Mutating a nanobody against NSE2

The target is the E3 SUMO-protein ligase NSE2 from Strongyloidea.

Target sequence: MEAPSEEAANDAADGEDMTVVEVVKSHKDPLGGGLIKDPVKSKYCGHVYDRTTLQQYIDDNRARRNACYQCPYSLCRSKKNMDMRDMVDCPEFLLS

Starting nanobody, numbered sequentially: EVQLVESGGGLVQAGGSLRLSCVASGITLRDHPIAWYRQPPGNERDWVATIIGHFKRYADSVKGRFTVSRDNAKNTLYLQMNSLEPEDTATYYCWDFYNDIWGQGTLVTVSS

Here is the predicted structure of the unmutated complex.
């Protein structure tokens, strides 16, 4: 079984793959507060956040009446403002 | 070339103030999740503050004393530190989440 040495590296912008690329196992919370302790995953973009920090982010933006509080991850295609109803528990994030 | 360079650290007496700067080159910090971390002597890096657009978060130990801000025209992140305590002694780093890059750090020493 010989494999040529070309890479089939395809990290292109299939939105589902953005969450898989995060398998680098970075547990840092993009919204602050250190590491993600209670992971939730967006049904739309697949990115993972800490539940408490995400709730604060959403609540603060709503209180300020800001028009835009989308996913904070770079290159995320979702333009939908963050909403806790779009999140699912992701305890497996901590097992990696 | 992408770099973050911190400055503004030094020796200050307890109760004093300092303002740290983090200048970015090769990237634009506008609306990035950007954070300050600090590493006390002999310890790991601890989160201090984060800014994303107008959303700001602070570690409990610095809340009310530290303020993070960003000047997009200068591509610079600031950390205003007031009412400094000896426990704030650390090397302070800025961190850009999007690029996963750190600056070299700036040492803050708070004497009693």
């Amino acid at each position: 079984m010989e494999a040529p040495s070309e890479e089939a590296a395809n990290d292109a912008a299939d939105g589902e793959d953005m969450t898989v690329v995060e398998v680098v196992k970075s547990h840092k919370d993009p919204l602050g507060g250190g590491l993600i302790k209670d992971p939730v995953k967006s049904k739309y973009c697949g990115h993972v956040y800490d539940r408490t920090t995400l709730q604060q982010y959403i609540d603060d933006n709503r209180a300020r009446r800001n028009a835009c509080y989308q996913c904070p991850y770079s290159l995320c295609r979702s333009k939908k403002n963050m909403d806790m109803r779009d999140m699912v528990d992701c305890p497996e994030f901590l097992l990696s | 070339e992408v770099q973050l360079v911190e400055s503004g650290g030094g020796l200050v007496q307890a109760g004093g103030s300092l303002r740290l700067s983090c200048v970015a080159s090769g990237i634009t910090l506008r609306d990035h999740p950007i954070a300050w971390y600090r590493q006390p002597p002999g310890n790991e890096r601890d989160w201090v503050a984060t800014i994303i657009g107008h959303f700001k978060r602070y570690a409990d130990s610095v809340k009310g004393r530290f303020t993070v801000s960003r000047d997009n025209a200068k591509n610079t992140l600031y950390l205003q530190m007031n009412s400094l305590e000896p426990e704030d002694t650390a090397t302070y780093y800025c961190w850009d989440f999007y690029n996963d890059i750190w600056g070299q750090g700036t040492l803050v020493t708070v004497s009693s």

All structures here are computed rather than measured, and each change in binding reflects how a structure prediction model scores the variant's interface.

Trial 1 makes F97S and Y98I in CDR3 of the starting design, the first parent, and predicted binding is essentially unchanged. S97 still meets target P30 but gives up Y73, while I98 keeps P72 and Y73 but loses S74 and the hydrogen bond to the P72 backbone. New packing of binder I52 and H54 on target Y57 and R64 may compensate. The parent stays.

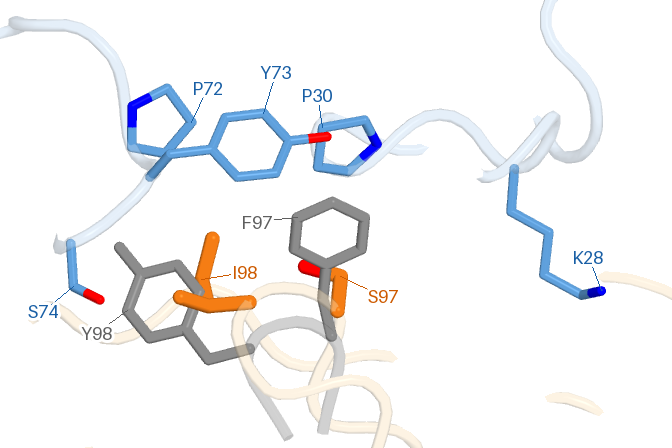
F97S and Y98I near target P30, P72, Y73 and S74, with old side chains gray, new ones orange and target residues blue. The close-ups each come from a single predicted structure, whose polar contacts are dashed; a bond that most other predictions lack is treated as absent in the text.

Trial 2, F97L with Y98L, is predicted to diminish binding, and the model cannot place the variant reliably. Losing the aromatic rings that meet target P30 and P72 to S74 is an incomplete explanation, since trial 1 tolerates losing both.

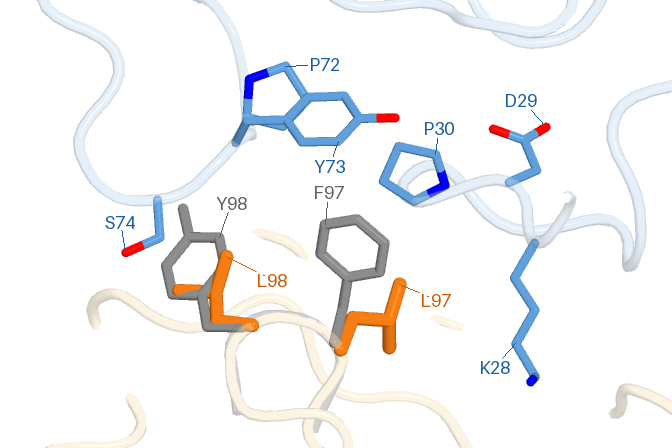
F97L and Y98L overlaid on the parent's pose, near target P30, P72 and Y73.

Trial 3 pairs F97L with T50R in CDR2, and predicted binding is much weaker, with no dependable pose. The small T50 lies against target L31 and G32, where a long, charged arginine may not fit.

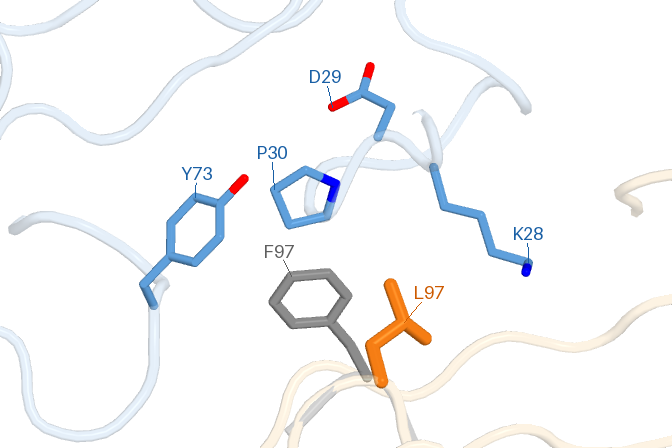
F97L overlaid on the parent's pose, near target K28, P30 and Y73.

Trial 4 combines P33V in CDR1 with T50N and is level with the parent by the score. V33 rests on target P30 and P72, which the proline only grazes. N50 trades packing on L31 and G32 for a hydrogen bond to the P30 backbone. Both positions seem to accept modest side chains, but neither mutation is kept.

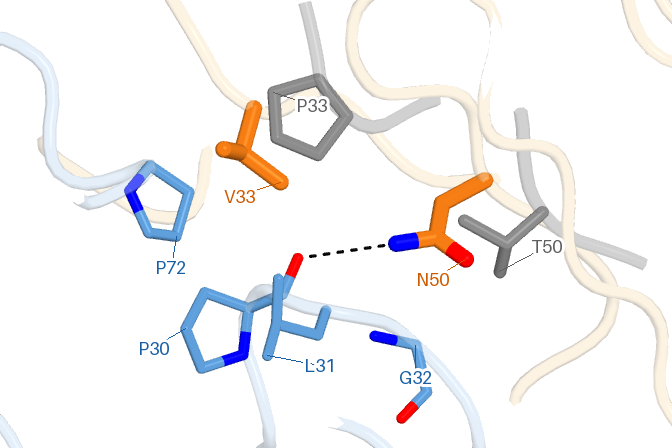
P33V and T50N beside target P30, L31, G32 and P72.

In trial 5, T50W with R57Q is predicted to bind far more weakly and yields no trustworthy complex. The parent's R57, in CDR2, lies on target T53 and hydrogen bonds to Q56 and the G32 backbone. Replacing it may matter, though tryptophan, like arginine in trial 3, could simply crowd position 50.

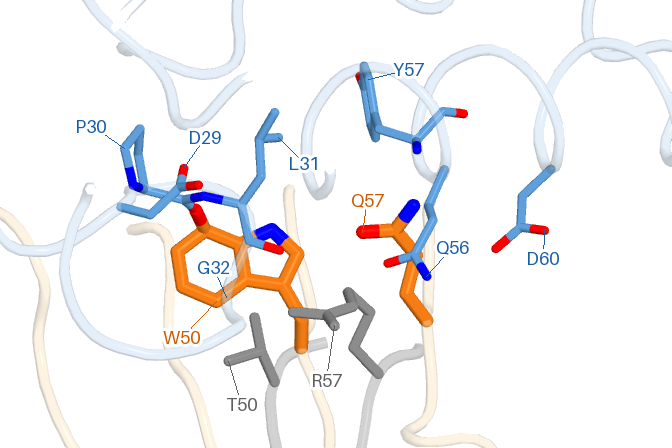
T50W and R57Q near target L31, G32 and Q56.

Trial 6, P33L with Y98E, leaves predicted binding about where it was. L33 packs against target P30. E98 gives up P72 but stays on Y73 and S74, hydrogen bonding to both the side chain and backbone of S74. One set of polar contacts apparently substitutes for another, and the parent is retained.

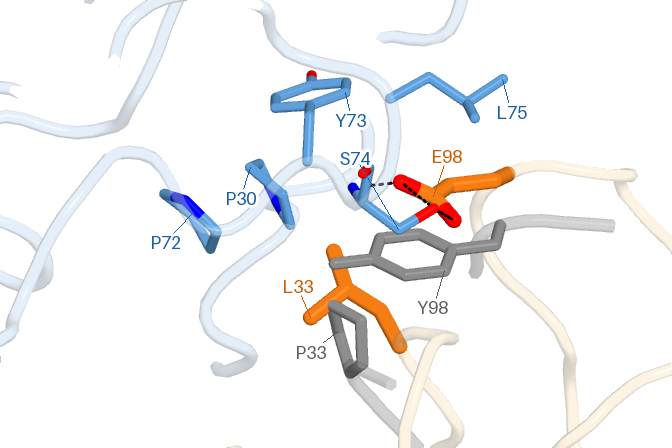
P33L and Y98E beside target P30, P72, Y73 and S74.

Trial 7 introduces R30E in CDR1 and Y98N, a pair predicted to boost binding greatly. N98 preserves the hydrogen bond to the target's P72 backbone and adds one to the S74 backbone, while still packing on Y73 and S74. A short amide, able to both donate and accept, plausibly suits this loop's exposed backbone. Binder P33 also settles on target P72, H54 reaches R64, and I52 moves from L31 to Y57. Binder position 30 has no lasting contact before or after, although its charge reversal could still contribute. This variant becomes the parent.

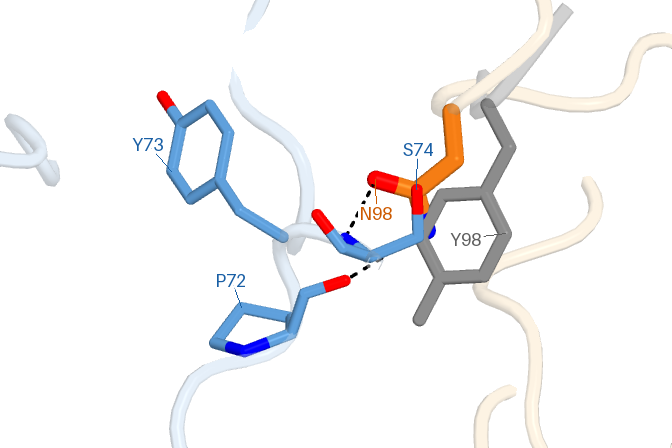
Y98N beside target P72, Y73 and S74.

Trial 8 changes CDR2 with H54E and R57I, and predicted binding is stronger. E54 keeps the histidine's packing on target R64, now with a complementary negative charge, and adds a hydrogen bond to N66. I57 loses the arginine's hydrogen bonds and only brushes target L31, G32, T53 and Q56, so those bonds appear dispensable. Binder I52 regains target L31, and framework W47 gains packing on G34. Both mutations pass into the new parent.

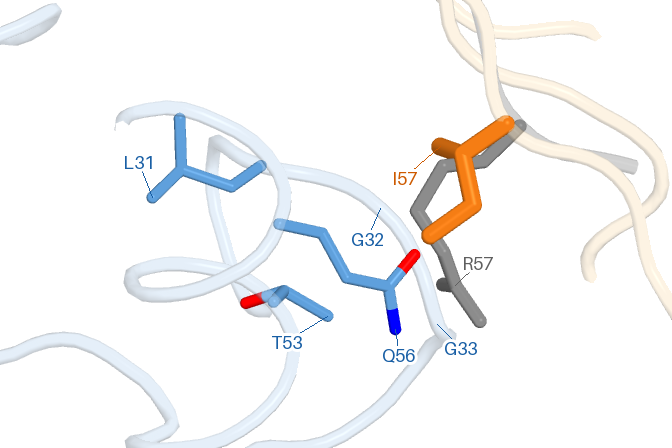
R57I near target L31, G32, T53 and Q56.

Trial 9, F97I with N98F, is far inferior by the score, and its binding mode is uncertain. A phenylalanine side chain cannot reproduce the hydrogen bonds of N98 to the target's P72 and S74 backbone, and isoleucine may cover P30 and Y73 less well than F97. Either could be responsible.

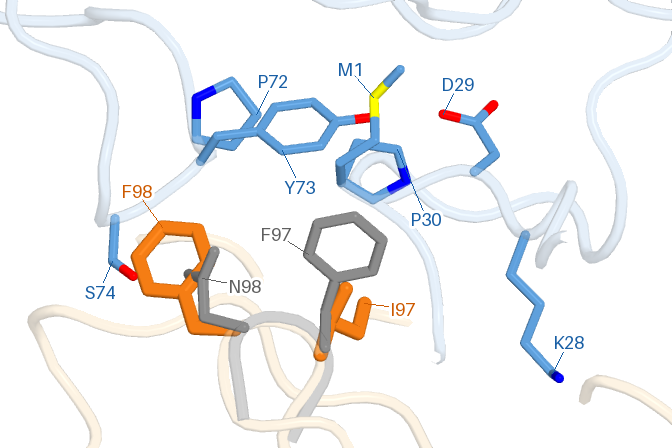
F97I and N98F overlaid on the parent's pose, near target P30, P72, Y73 and S74.

Trial 10 makes F55Y in CDR2 and D100H in CDR3, which together are predicted to diminish binding sharply. F55 lies along a target helix at Q56, Y57 and D60; Y55 holds only Y57 and D60. Its neighbor E54 loses target R64 and N66, and I52 loses Y57, suggesting that the added hydroxyl unsettles CDR2. H100 merely skims target S26, where the aspartate had no stable partner.

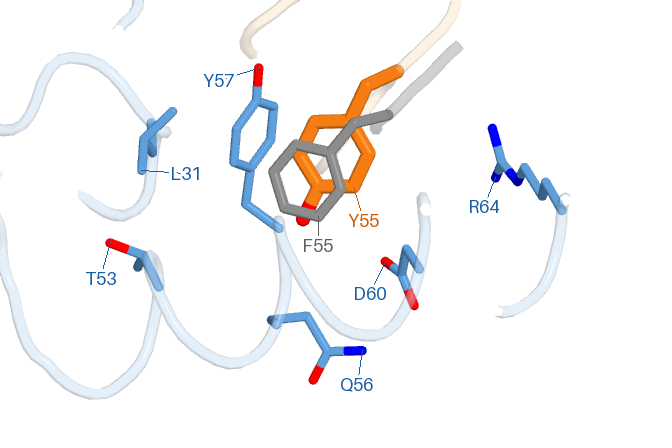
F55Y beside target Q56, Y57, D60 and R64.

With I52V in CDR2 and N98H, trial 11 is predicted to bind more tightly. The smaller V52 still meets target L31 and Y57. H98, whose ring can also donate and accept, retains the backbone hydrogen bonds to P72 and S74 and the packing on Y73 and S74. Binder P33 gains target P30, while binder Y37 leaves K28. Such similar contacts do not clearly explain the gain. This variant is now the parent.

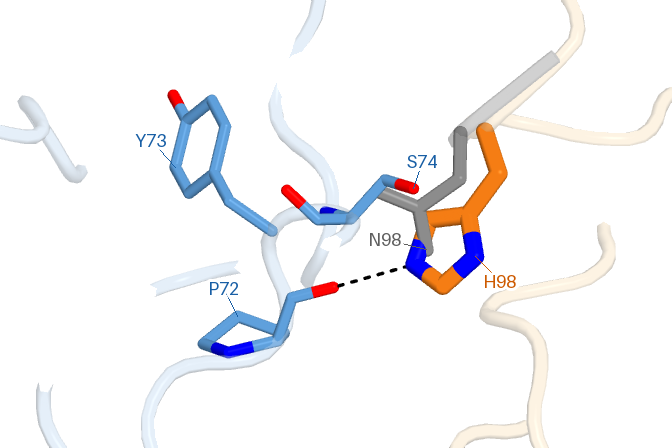
N98H beside target P72, Y73 and S74.

For trial 12, W95Y with F97Q in CDR3, predicted binding is much weaker. W95 packs on target K28, but the smaller Y95 finds no consistent partner. Q97 exchanges packing on P30 and Y73 for hydrogen bonds to the P30 and P72 backbone. The nanobody shifts, with P33 leaving both target prolines and W47 leaving G34. The new polar bonds seem a poor trade for the lost packing.

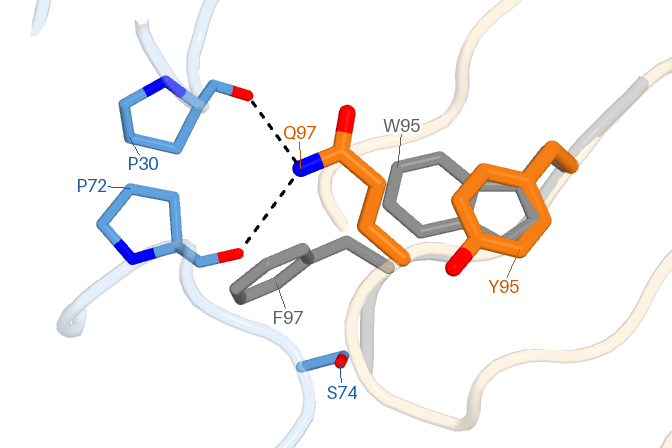
W95Y and F97Q near target P30, P72 and S74, with the parent overlaid on the new pose.

Trial 13, P33M with H98Q, is greatly inferior by the score and has no well-defined pose. Methionine may be too long to replace a proline nestled against target P30 and P72. Glutamine can form hydrogen bonds, but perhaps not with the geometry that H98 offers the P72 and S74 backbone.

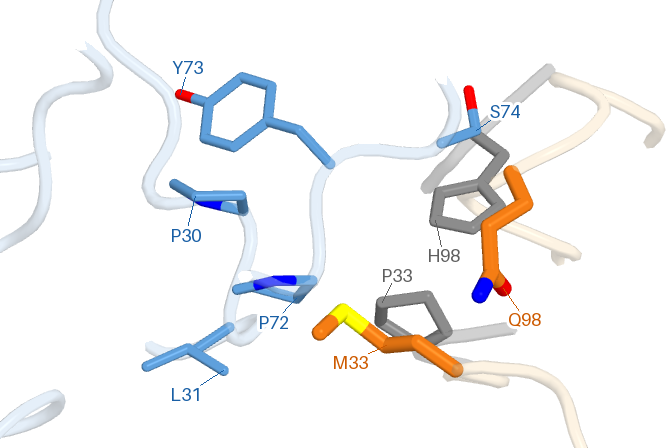
P33M and H98Q near target P30, P72, Y73 and S74.

Trial 14 joins E54L to F55Y, and the variant is predicted to bind far more weakly, without a credible pose. Leucine offers neither a charge for target R64 nor a hydrogen bond for N66. F55Y also appears in trial 10, which casts suspicion on it without isolating it.

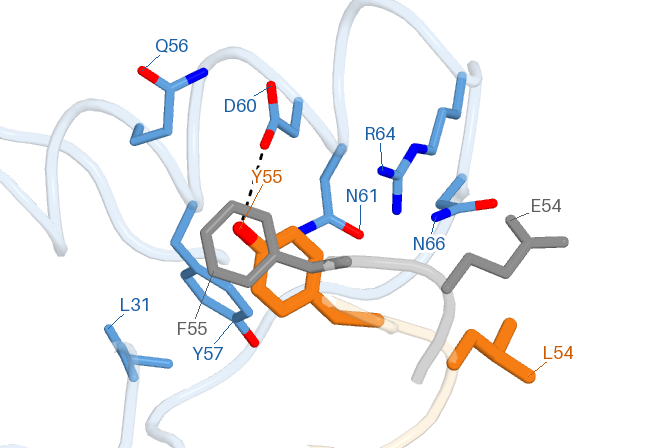
E54L and F55Y near target Y57, D60, R64 and N66.

Trial 15, P33L with F55A, is predicted to diminish binding severely, and the model settles on no clear placement. Alanine removes the ring that spans target L31, Q56, Y57 and D60. That loss is a likely cause, as P33L is tolerated in trial 6, albeit in an earlier parent.

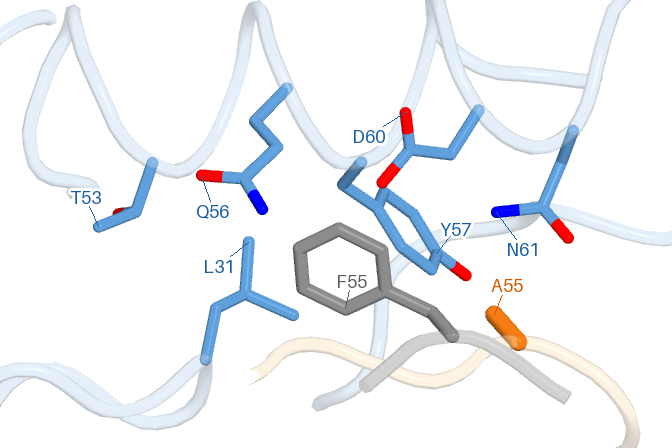
F55A near target L31, Q56, Y57 and D60.

Trial 16 makes F55W and F97Y, and predicted binding is much weaker. Both rings keep their packing partners, and W55 adds a hydrogen bond to target D60 while Y97 adds one to Y73. However, E54 loses target R64 and N66, and H98 loses its bond to the P72 backbone, despite new contacts with S74 and L75. Larger rings may win their bonds by displacing their neighbors.

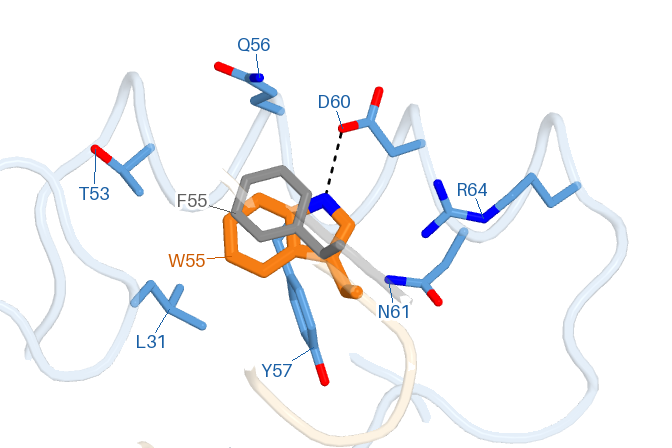
F55W beside target L31, Q56, Y57 and D60.

Trial 17 combines the reversion V52I with F97M and is far inferior by the score. I52 keeps target Y57 but not L31, and M97 keeps P30 but not Y73. The pose moves, separating binder P33, W47 and T50 from target P30, G34 and G32, respectively. Because earlier parents accommodate I52, the flexible methionine is the likelier cause.

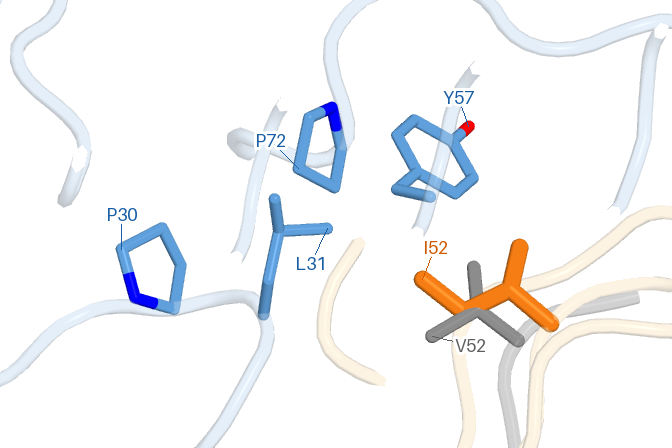
V52I near target L31 and Y57.

In trial 18, P33L with I57V is predicted to bind much more weakly, and no convincing complex emerges. I57 touches the target only lightly, so its contacts explain little. Leucine may fit less well than in trial 6 now that P33 sits snugly on target P30 and P72.

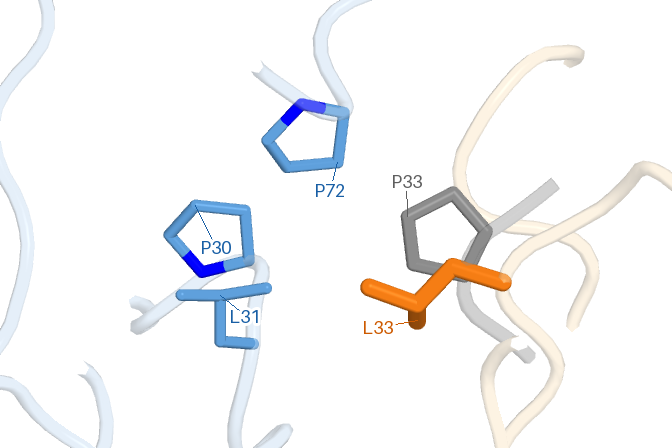
P33L near target P30, L31 and P72.

Trial 19, I57V with F97H, is predicted to diminish binding greatly. V57 still grazes target L31, G32 and Q56, but no longer T53. H97 keeps P30 and Y73 and gains K28, including a backbone hydrogen bond, while binder D31 and H32 reach target S74. Yet W47 loses target G34, E54 loses R64, and H98 loses its bond to P72. Again, new contacts seem to come at the expense of established ones.

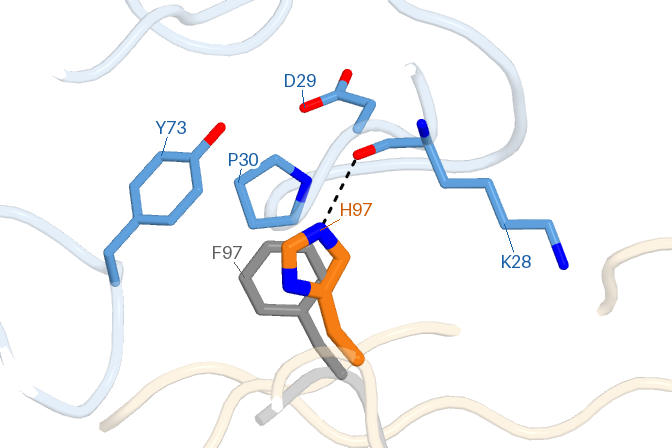
F97H beside target K28, P30 and Y73.

The best design is the trial 11 variant, carrying R30E, I52V, H54E, R57I and Y98H. It is far superior to the starting design by the score, and its interface is modelled with confidence.

Final sequence: EVQLVESGGGLVQAGGSLRLSCVASGITLEDHPIAWYRQPPGNERDWVATIVGEFKIYADSVKGRFTVSRDNAKNTLYLQMNSLEPEDTATYYCWDFHNDIWGQGTLVTVSS

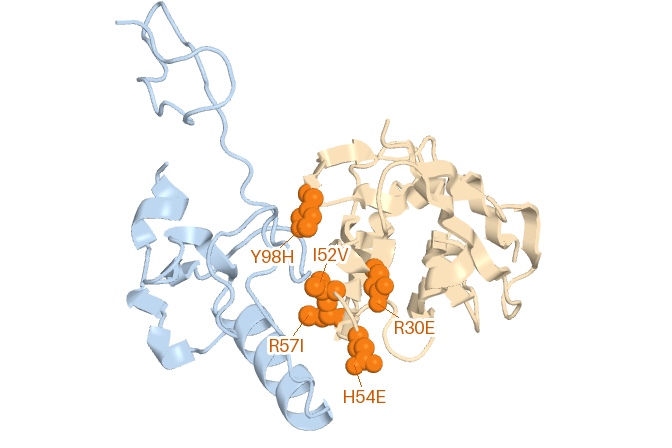
The final complex, with the target pale blue, the nanobody pale orange and side chains that differ from the start as orange spheres.

The predictions favor a binder that packs closely along the target loop from K28 to G34: W95 on K28, P33 and F97 on P30, a small residue such as T50 on L31 and G32, and W47 over the glycines. On the target helix they favor phenylalanine at binder position 55, with a compact hydrophobic V52 bridging L31 and Y57. Isoleucine serves at position 57 despite its light contact. Polar side chains are favored at two sites: glutamate at 54 for target R64 and N66, and histidine or asparagine at 98 for the P72 and S74 backbone.

The predictions argue against bulky residues at 50, longer ones at 33 once it is seated, any tested replacement of F55, and most replacements of F97. An added hydrogen bond is not favored when neighboring contacts are lost with it. Since every trial changes a pair of residues, these preferences are inferences, and no single mutation has a proven share of the predicted gain.